The target is a bacterial DUF3820 family protein.

Target sequence: MSHDTFNPCIESFGDPGELLELATARMPFGKYQGSLLIDLPEPYVVWFANNGFPDGKLGMMLQTVHTIKVNGLEYLFEPLRKWKG

Starting nanobody, numbered sequentially along the chain: EVQLLESGGGEVQPGGSLRLSCAASGFTFSSYYMSWYRQAPGKQREWVSTISTSGGTDYAESVKGRFTISRDNAKNTLYLQMSSLRAEDTAVYYCAALSGRSTVGGYPDYWGQGTLVTVKP

A model of the two together, with the target as the first chain:
């Protein structure tokens, strides 16, 4: 049962380029415009889950951040934060 | 072609009310997050409110409790009901649309031209 309906955001963790992109992406609008997506407060990210993630790349990245935060996996961001100047 | 056209701006006394509208065309309105932004003279544009595709709403702290965002997907129209207006609400108000589909980072896909709201003493 592993195809397009499987959680593709989890598979993105294995791609260094996509992890770096996730760690550097900034919120383009709204209350936290300009903040890193990985720094968004969990309640705000949960708000997107409850109200529908945006389509496209932003939505996929927000879904990944949501999954990481709600499963207590924020330690996955620690190496990426150190590489950001 | 995409168009967002704001209307409903004008002069109002402090404590007054206005209702802004944004007529949308050229895209599937119901599929877009819609937002209001504003820009006061000499200041940076700031976010005011967002409504999701499912009708969920969020507001800047400075307007919470005074402004209400809504949408009518059948009419392709976004609204902002403004109440208890203050001098600091004086600004050009912009309608913006965001799908998250853009390959270019970090901002709404489409913007209107704006409508002026002036709160005078």
């Amino acid at each position: 049962m592993s195809h397009d309906t499987f959680n593709p955001c989890i598979e993105s963790f294995g791609d260094p380029g996509e992890l770096l992109e996730l760690a550097t992406a900034r919120m383009p609008f709204g209350k936290y415009q300009g903040s890193l997506l990985i720094d968004l407060p969990e309640p705000y990210v949960v708000w997107f889950a409850n109200n529908g993630f945006p389509d496209g790349k932003l939505g996929m990245m927000l879904q990944t951040v949501h999954t990481i935060k709600v499963n207590g996996l924020e330690y996955l961001f620690e190496p990426l934060r150190k590489w950001k100047g | 072609e995409v168009q967002l056209l704001e209307s409903g701006g004008g002069e109002v006394q402090p404590g007054g009310s206005l209702r802004l509208s944004c007529a949308a065309s050229g895209f599937t309105f119901s599929s877009y997050y819609m937002s209001w932004y504003r820009q006061a003279p000499g200041k940076q544009r700031e976010w005011v409110s967002t409504i999701s595709t499912s009708g969920g709403t969020d507001y800047a702290e400075s307007v919470k409790g005074r402004f209400t965002i809504s949408r009518d997907n059948a009419k392709n129209t976004l609204y902002l009901q403004m109440s208890s207006l203050r001098a600091e609400d004086t600004a050009v108000y912009y309608c913006a649309a965001l799908s998250g589909r853009s390959t270019v980072g970090g901002y709404p896909d489409y913007w209107g031209q704006g409508t002026l709201v002036t709160v005078k003493p």

All structures and binding effects described here are computed predictions; none of these binders was made or tested.

The first mutant is G106->T + Y107->R, in the binder's CDR3. The starting design has no reliable placement on the target, so neither old residue has contacts to describe. The pair is predicted to stabilize the complex greatly and becomes the baseline. T106 hydrogen-bonds through its backbone to target Q33, while R107 only grazes target P28 and Q33. Replacing a flexible glycine may help set the loop's shape, though either substitution could be responsible.

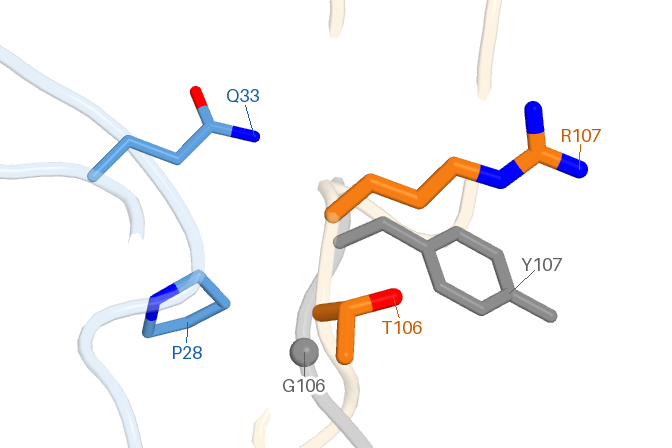
G106->T + Y107->R near target P28 and Q33, with old side chains in gray, new ones in orange and target residues in blue. Dashes in these pictures mark polar contacts in a single prediction; the text follows the consensus of the predictions, so the two can differ.

Y33->T + P108->R alters CDR1 and CDR3. Binder Y33 lies against target F29, W47, F48, G52 and P54 and hydrogen-bonds to the G52 backbone; binder P108 rests on target F29. The prediction is a strongly destabilized complex, with no dependable binding geometry. Threonine is probably too small to cover the aromatic patch as tyrosine does, but the proline is lost at the same time.

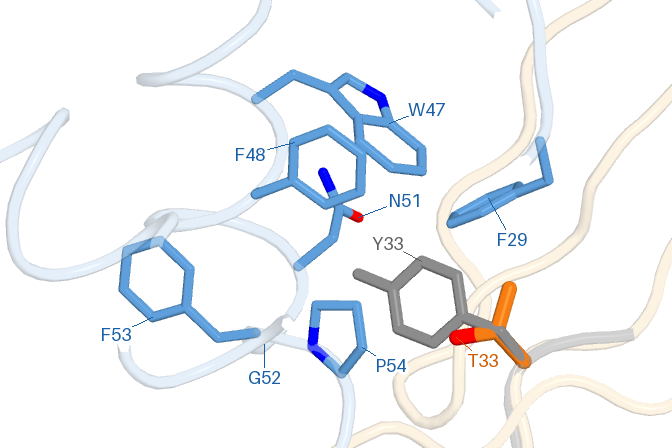
Y33->T, laid onto the baseline pose, among target F29, W47, F48, G52 and P54.

In S54->T + R107->T, the old CDR2 serine hydrogen-bonds to the backbone of target N51, and the old arginine brushes target P28 and Q33. This mutant is predicted to stabilize the complex, and both substitutions carry forward. T54 keeps the hydrogen bond and also packs against N51, while T107 remains at the margin. Adding a methyl group while keeping the hydroxyl plausibly helps, as might removing a long, little-used arginine.

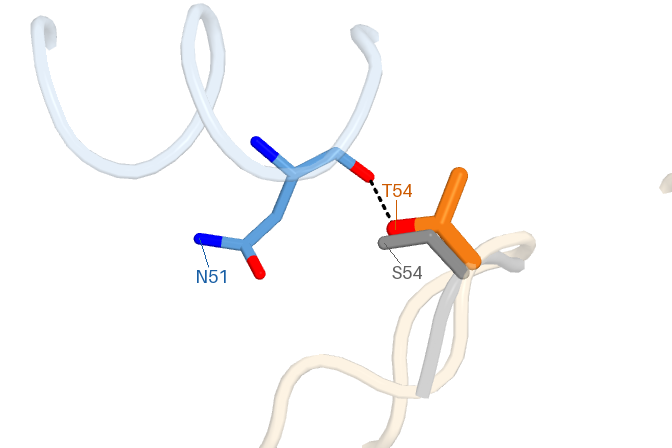
S54->T beside target N51.

P108->V replaces only the binder proline that sits against target F29. It is predicted to destabilize the complex severely, and the binder can no longer be placed with confidence. Valine is also hydrophobic, so the likelier loss is proline's ring, which restricts the backbone and may hold CDR3 in shape.

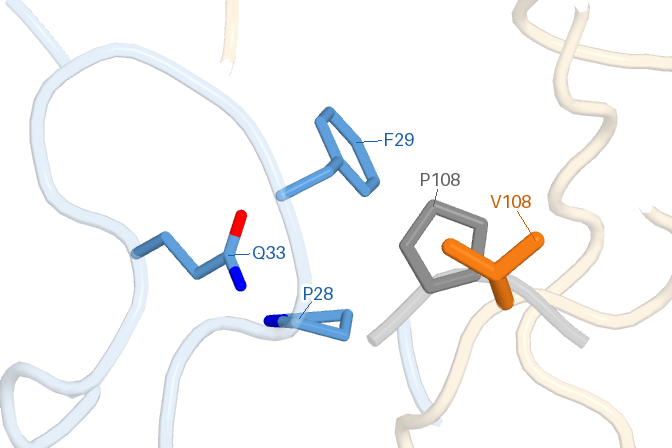
P108->V with target P28, F29 and Q33.

Next comes S52->N + D58->L, in CDR2. S52 touches target N51 and hydrogen-bonds to its backbone, and D58 forms a salt bridge with target K31. A large destabilization is predicted, and no credible pose emerges. Leucine cannot pair with lysine's charge, and asparagine may not fit where serine does; their effects cannot be separated here.

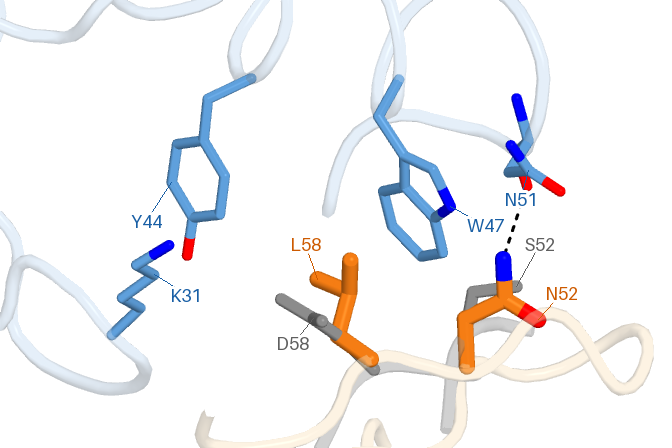
S52->N + D58->L with target K31, Y44, W47 and N51.

V104->T changes a CDR3 residue that has no lasting contact with the target. The substitution is predicted to destabilize the complex. T104 makes no steady contact either, and binder G100 actually gains a backbone hydrogen bond with target L58. The contacts do not explain this result.

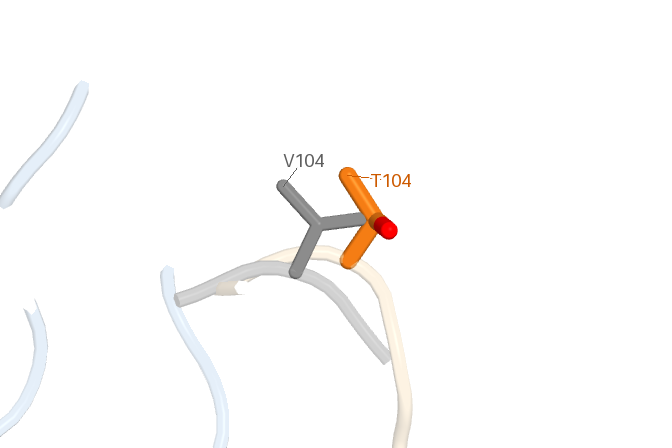
V104->T, with no target residue close enough to draw.

T107->V swaps a hydroxyl for a methyl group on a binder residue that just reaches target P28 and Q33. The modelled complex is greatly destabilized. V107 has no persistent target contact, framework Y37 loses its hydrogen bond to the backbone of target G30, and binder L98 comes away from target P54 and L58. These losses suggest that even a peripheral residue can affect how the whole binder sits.

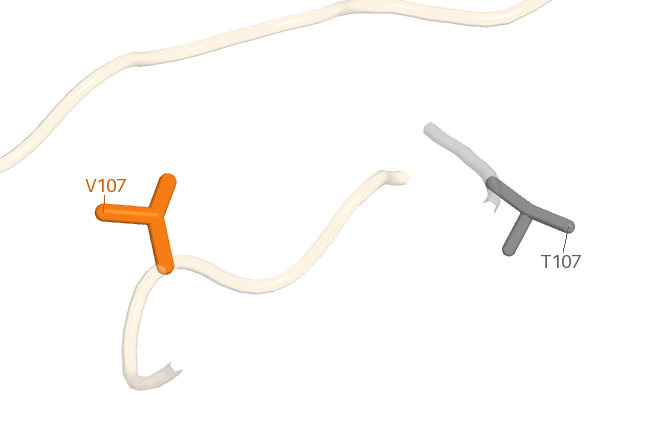
T107->V, with the old binder laid onto the new pose and no target residue near enough to draw.

T54->S + L98->M restores the serine at a position touching target N51 and replaces a CDR3 leucine that lies against target P28, F29, P54 and L58. Together they are predicted to destabilize the complex. S54 retains only the hydrogen bond to N51, and M98 reaches only P28 and F29. Binder Y33 stops packing against target G52, although binder G100 gains a backbone bond with target L58. Losing threonine's packing may contribute, as may methionine's longer, more flexible chain.

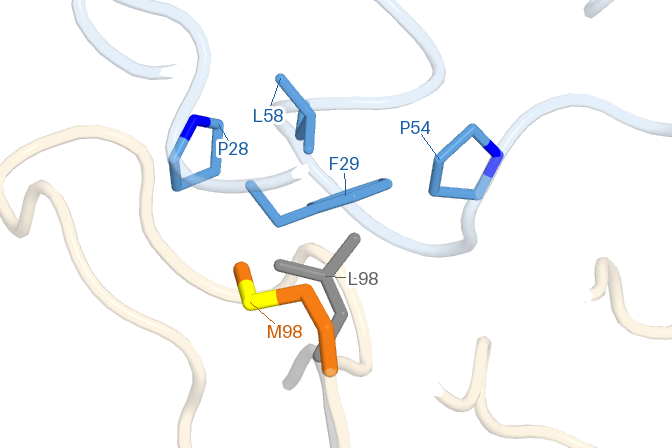
L98->M among target P28, F29, P54 and L58.

S52->T adds a methyl group to the binder serine that touches and hydrogen-bonds to target N51. Destabilization of the complex is predicted. T52 keeps the bond but packs against target W47, as binder D58 now does too. Binder Y33 trades packing with target W47 and G52 for F53, and binder L98 loses target P54. The site seems too tight to take extra bulk without shifting its neighbours.

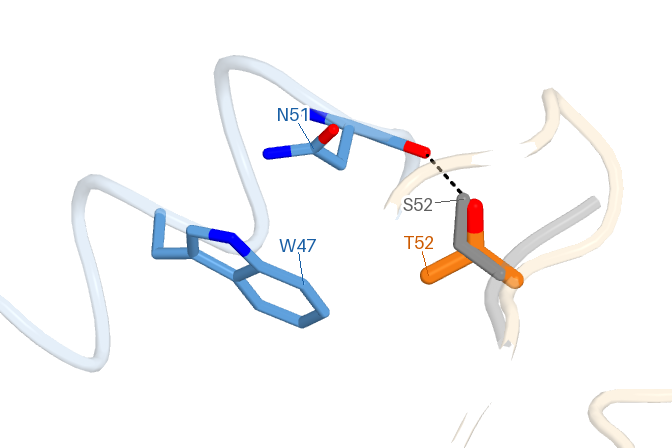
S52->T beside target W47 and N51.

T50->I + T54->Q replaces two CDR2 threonines: T50 rests on target F29, while T54 packs against target N51 and bonds to its backbone. This pair is predicted to destabilize the complex sharply. Both new residues keep their packing partners, but Q54 lacks the hydrogen bond. Binder L98 loses target P54 and L58 and binder P108 loses target F29, though binder G100 gains a backbone bond to L58. Position 54 probably suits a short hydroxyl side chain, but isoleucine may share the blame.

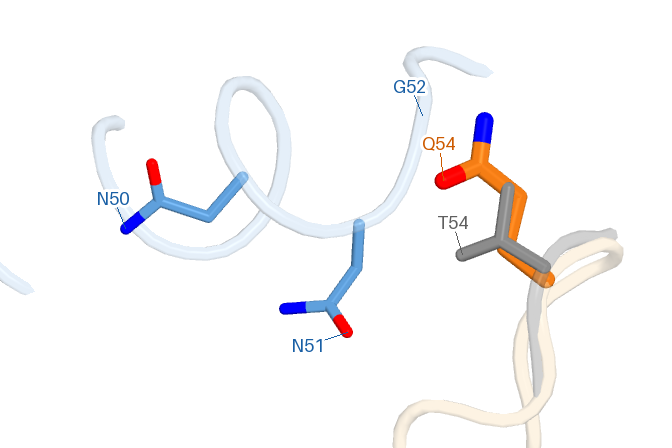
T54->Q near target N50, N51 and G52.

With L98->V + P108->D, two binder residues touching target F29 change at once; L98 also reaches target P28, P54 and L58. The computed effect is a major destabilization. V98 keeps only F29, and D108 has no stable contact. Hydrogen bonds from binder Y37 and T106 to target Q33 disappear, along with the packing of binder T50 against F29. Given P108->V, removing the proline could be enough to explain this, so little can be concluded about valine at 98.

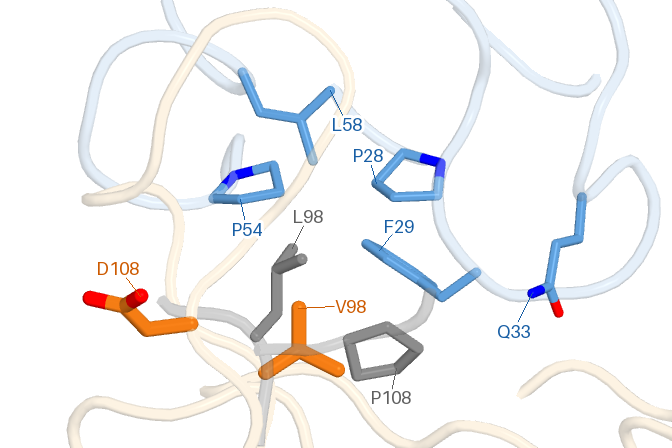
L98->V + P108->D with target P28, F29, Q33, P54 and L58.

L98->T puts a smaller, polar residue in place of the leucine that spans target P28, F29, P54 and L58. It is predicted to stabilize the complex and joins the baseline. T98 touches only F29, and packing is also lost between binder Y33 and target G52 and between binder P108 and F29. In return, the backbone of binder T57 hydrogen-bonds to target W47, and binder S99 and G100 pair with the backbones of target D55 and L58. The shorter side chain may let CDR3 settle closer, exchanging hydrophobic contact for main-chain hydrogen bonds.

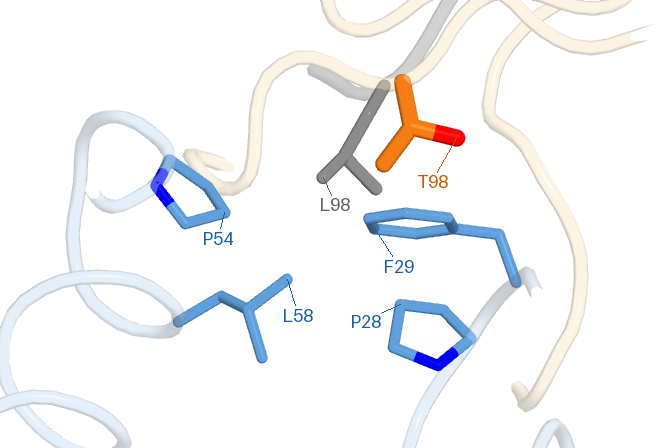
L98->T among target P28, F29, P54 and L58.

S52->L + Y59->F removes two hydroxyls from CDR2, where S52 touches and bonds to target N51 and Y59 skims target K31. The mutant is predicted to destabilize the complex substantially. F59 stays marginal, while L52 presses against target W47 and F48 without the N51 bond. Binder Y33 and T57 lose target W47, and binder S99 loses its bond to target D55. New packing of binder T98 on target P28 and binder T103 on target M61 does not compensate. As with S52->T, bulk at 52 probably displaces its neighbours.

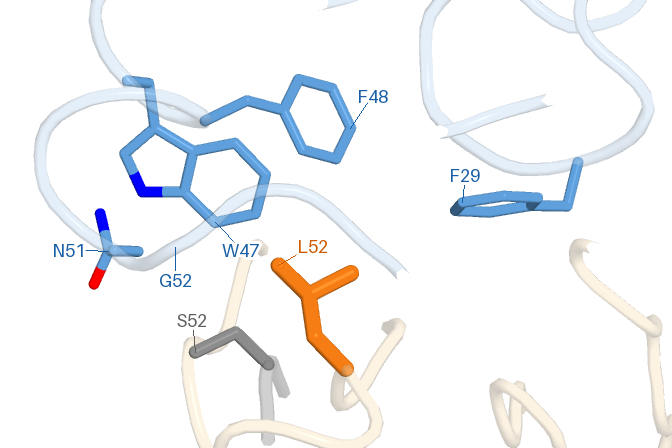
S52->L with target F29, W47, F48, N51 and G52.

In T98->Q + G100->N, the old threonine contacts target F29, and the glycine pairs with the backbone of target K57 and L58. The result is a predicted destabilization. Q98 reaches target P28, F29 and L58, and some packing is gained elsewhere, but N100 merely leans on target D55. The glycine's backbone bonds vanish, as do those of binder T57 and S99. Extra side-chain contact appears to be a poor substitute for main-chain pairing here.

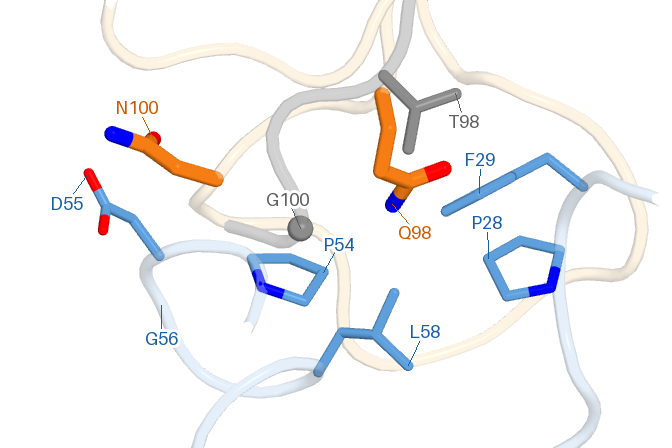
T98->Q + G100->N near target P28, F29, D55 and L58.

S31->T + T57->L involves a CDR1 serine in faint contact with target D55 and a CDR2 threonine whose backbone bonds to target W47. Predicted stability is essentially unchanged, and the baseline stays as it is. T31 and L57 make the same contacts as their predecessors, presumably because neither interaction depends much on the side chain.

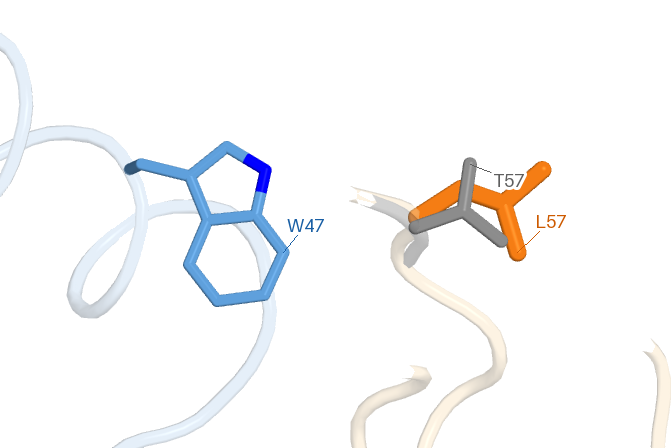
T57->L beside target W47.

T53->I + G100->S combines a CDR2 position lacking steady target contact with the glycine that bonds to target K57 and L58. These substitutions are predicted to destabilize the complex. I53 gains contact with target G52 and binder T54 with target N51, but S100 only grazes target D55, G56 and K57. Target D55 also loses its backbone bond with binder S99 and its packing and salt bridge with binder R101. Even a small side chain at 100 may disturb this stretch, though the isoleucine's role is not isolated.

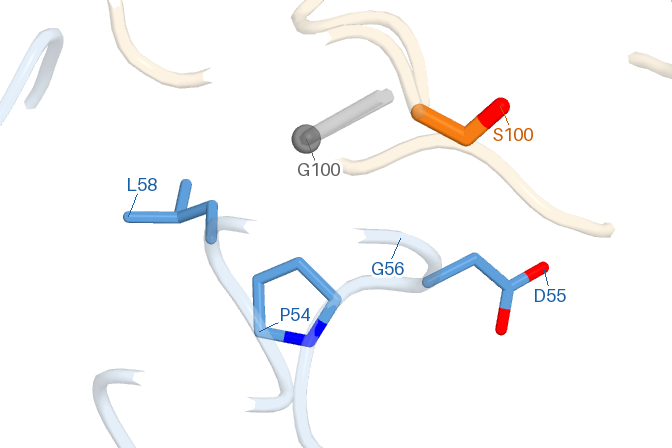
G100->S near target P54, D55, G56 and L58.

S31->Y + G100->H introduces rings at two binder positions, one just reaching target D55 and the other bonded to the backbone of target K57 and L58. The complex is predicted to be greatly destabilized, with no trustworthy pose left. Crowding around the target's D55 loop is a plausible cause, consistent with the other G100 mutants, though either ring could contribute.

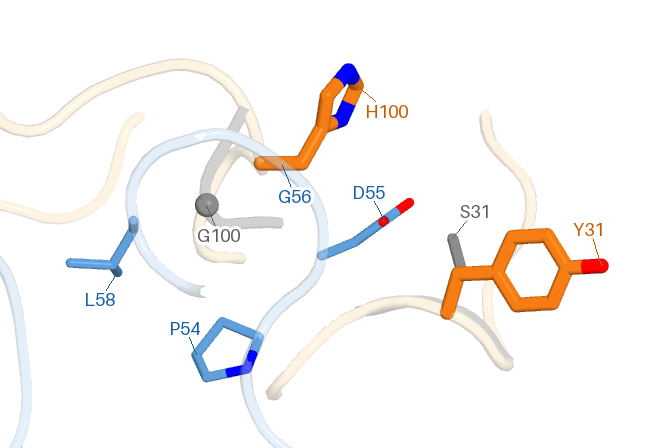
S31->Y + G100->H near target P54, D55, G56 and L58.

The best design overall is the baseline reached with L98->T, which differs from the start by S54->T + L98->T + G106->T + Y107->T. It is predicted to form a far more stable complex than the starting nanobody, with moderate confidence in the modelled interface.

Final sequence: EVQLLESGGGEVQPGGSLRLSCAASGFTFSSYYMSWYRQAPGKQREWVSTISTTGGTDYAESVKGRFTISRDNAKNTLYLQMSSLRAEDTAVYYCAATSGRSTVGTTPDYWGQGTLVTVKP

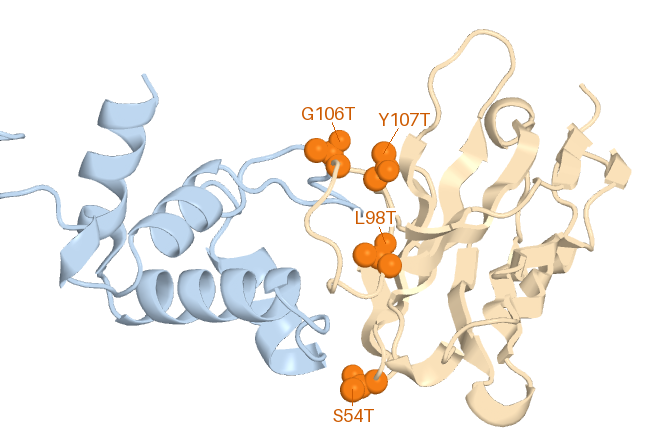
The whole final complex, with the target in pale blue, the binder in pale orange and side chains that differ from the start as orange spheres.

For this target, the predictions favor a binder with an aromatic Y33 covering target F29, W47, F48 and P54, and compact threonines at 50 and 98 against F29. They favor short hydroxyl side chains bonding to the backbone of target N51, serine at 52 and threonine at 54, and an acidic D58 opposite target K31. The framework takes part too: binder Y37 bonds to target G30 and Q33, and the binder's own W47 lies against target G30 and K31.

In CDR3, the predictions favor backbone pairing by S99 and G100 along target D55, K57 and L58, a salt bridge from R101 to target D55, and T106 against target R26 and Q33. Binder V104, T107 and P108 are worth keeping despite little direct contact, whereas position 57 appears more tolerant. The changes they disfavor are added bulk at 52, valine at 107 and loss of the proline at 108 and, on the evidence of paired substitutions only, a side chain at 100, a small residue at 33 or loss of the charge at 58.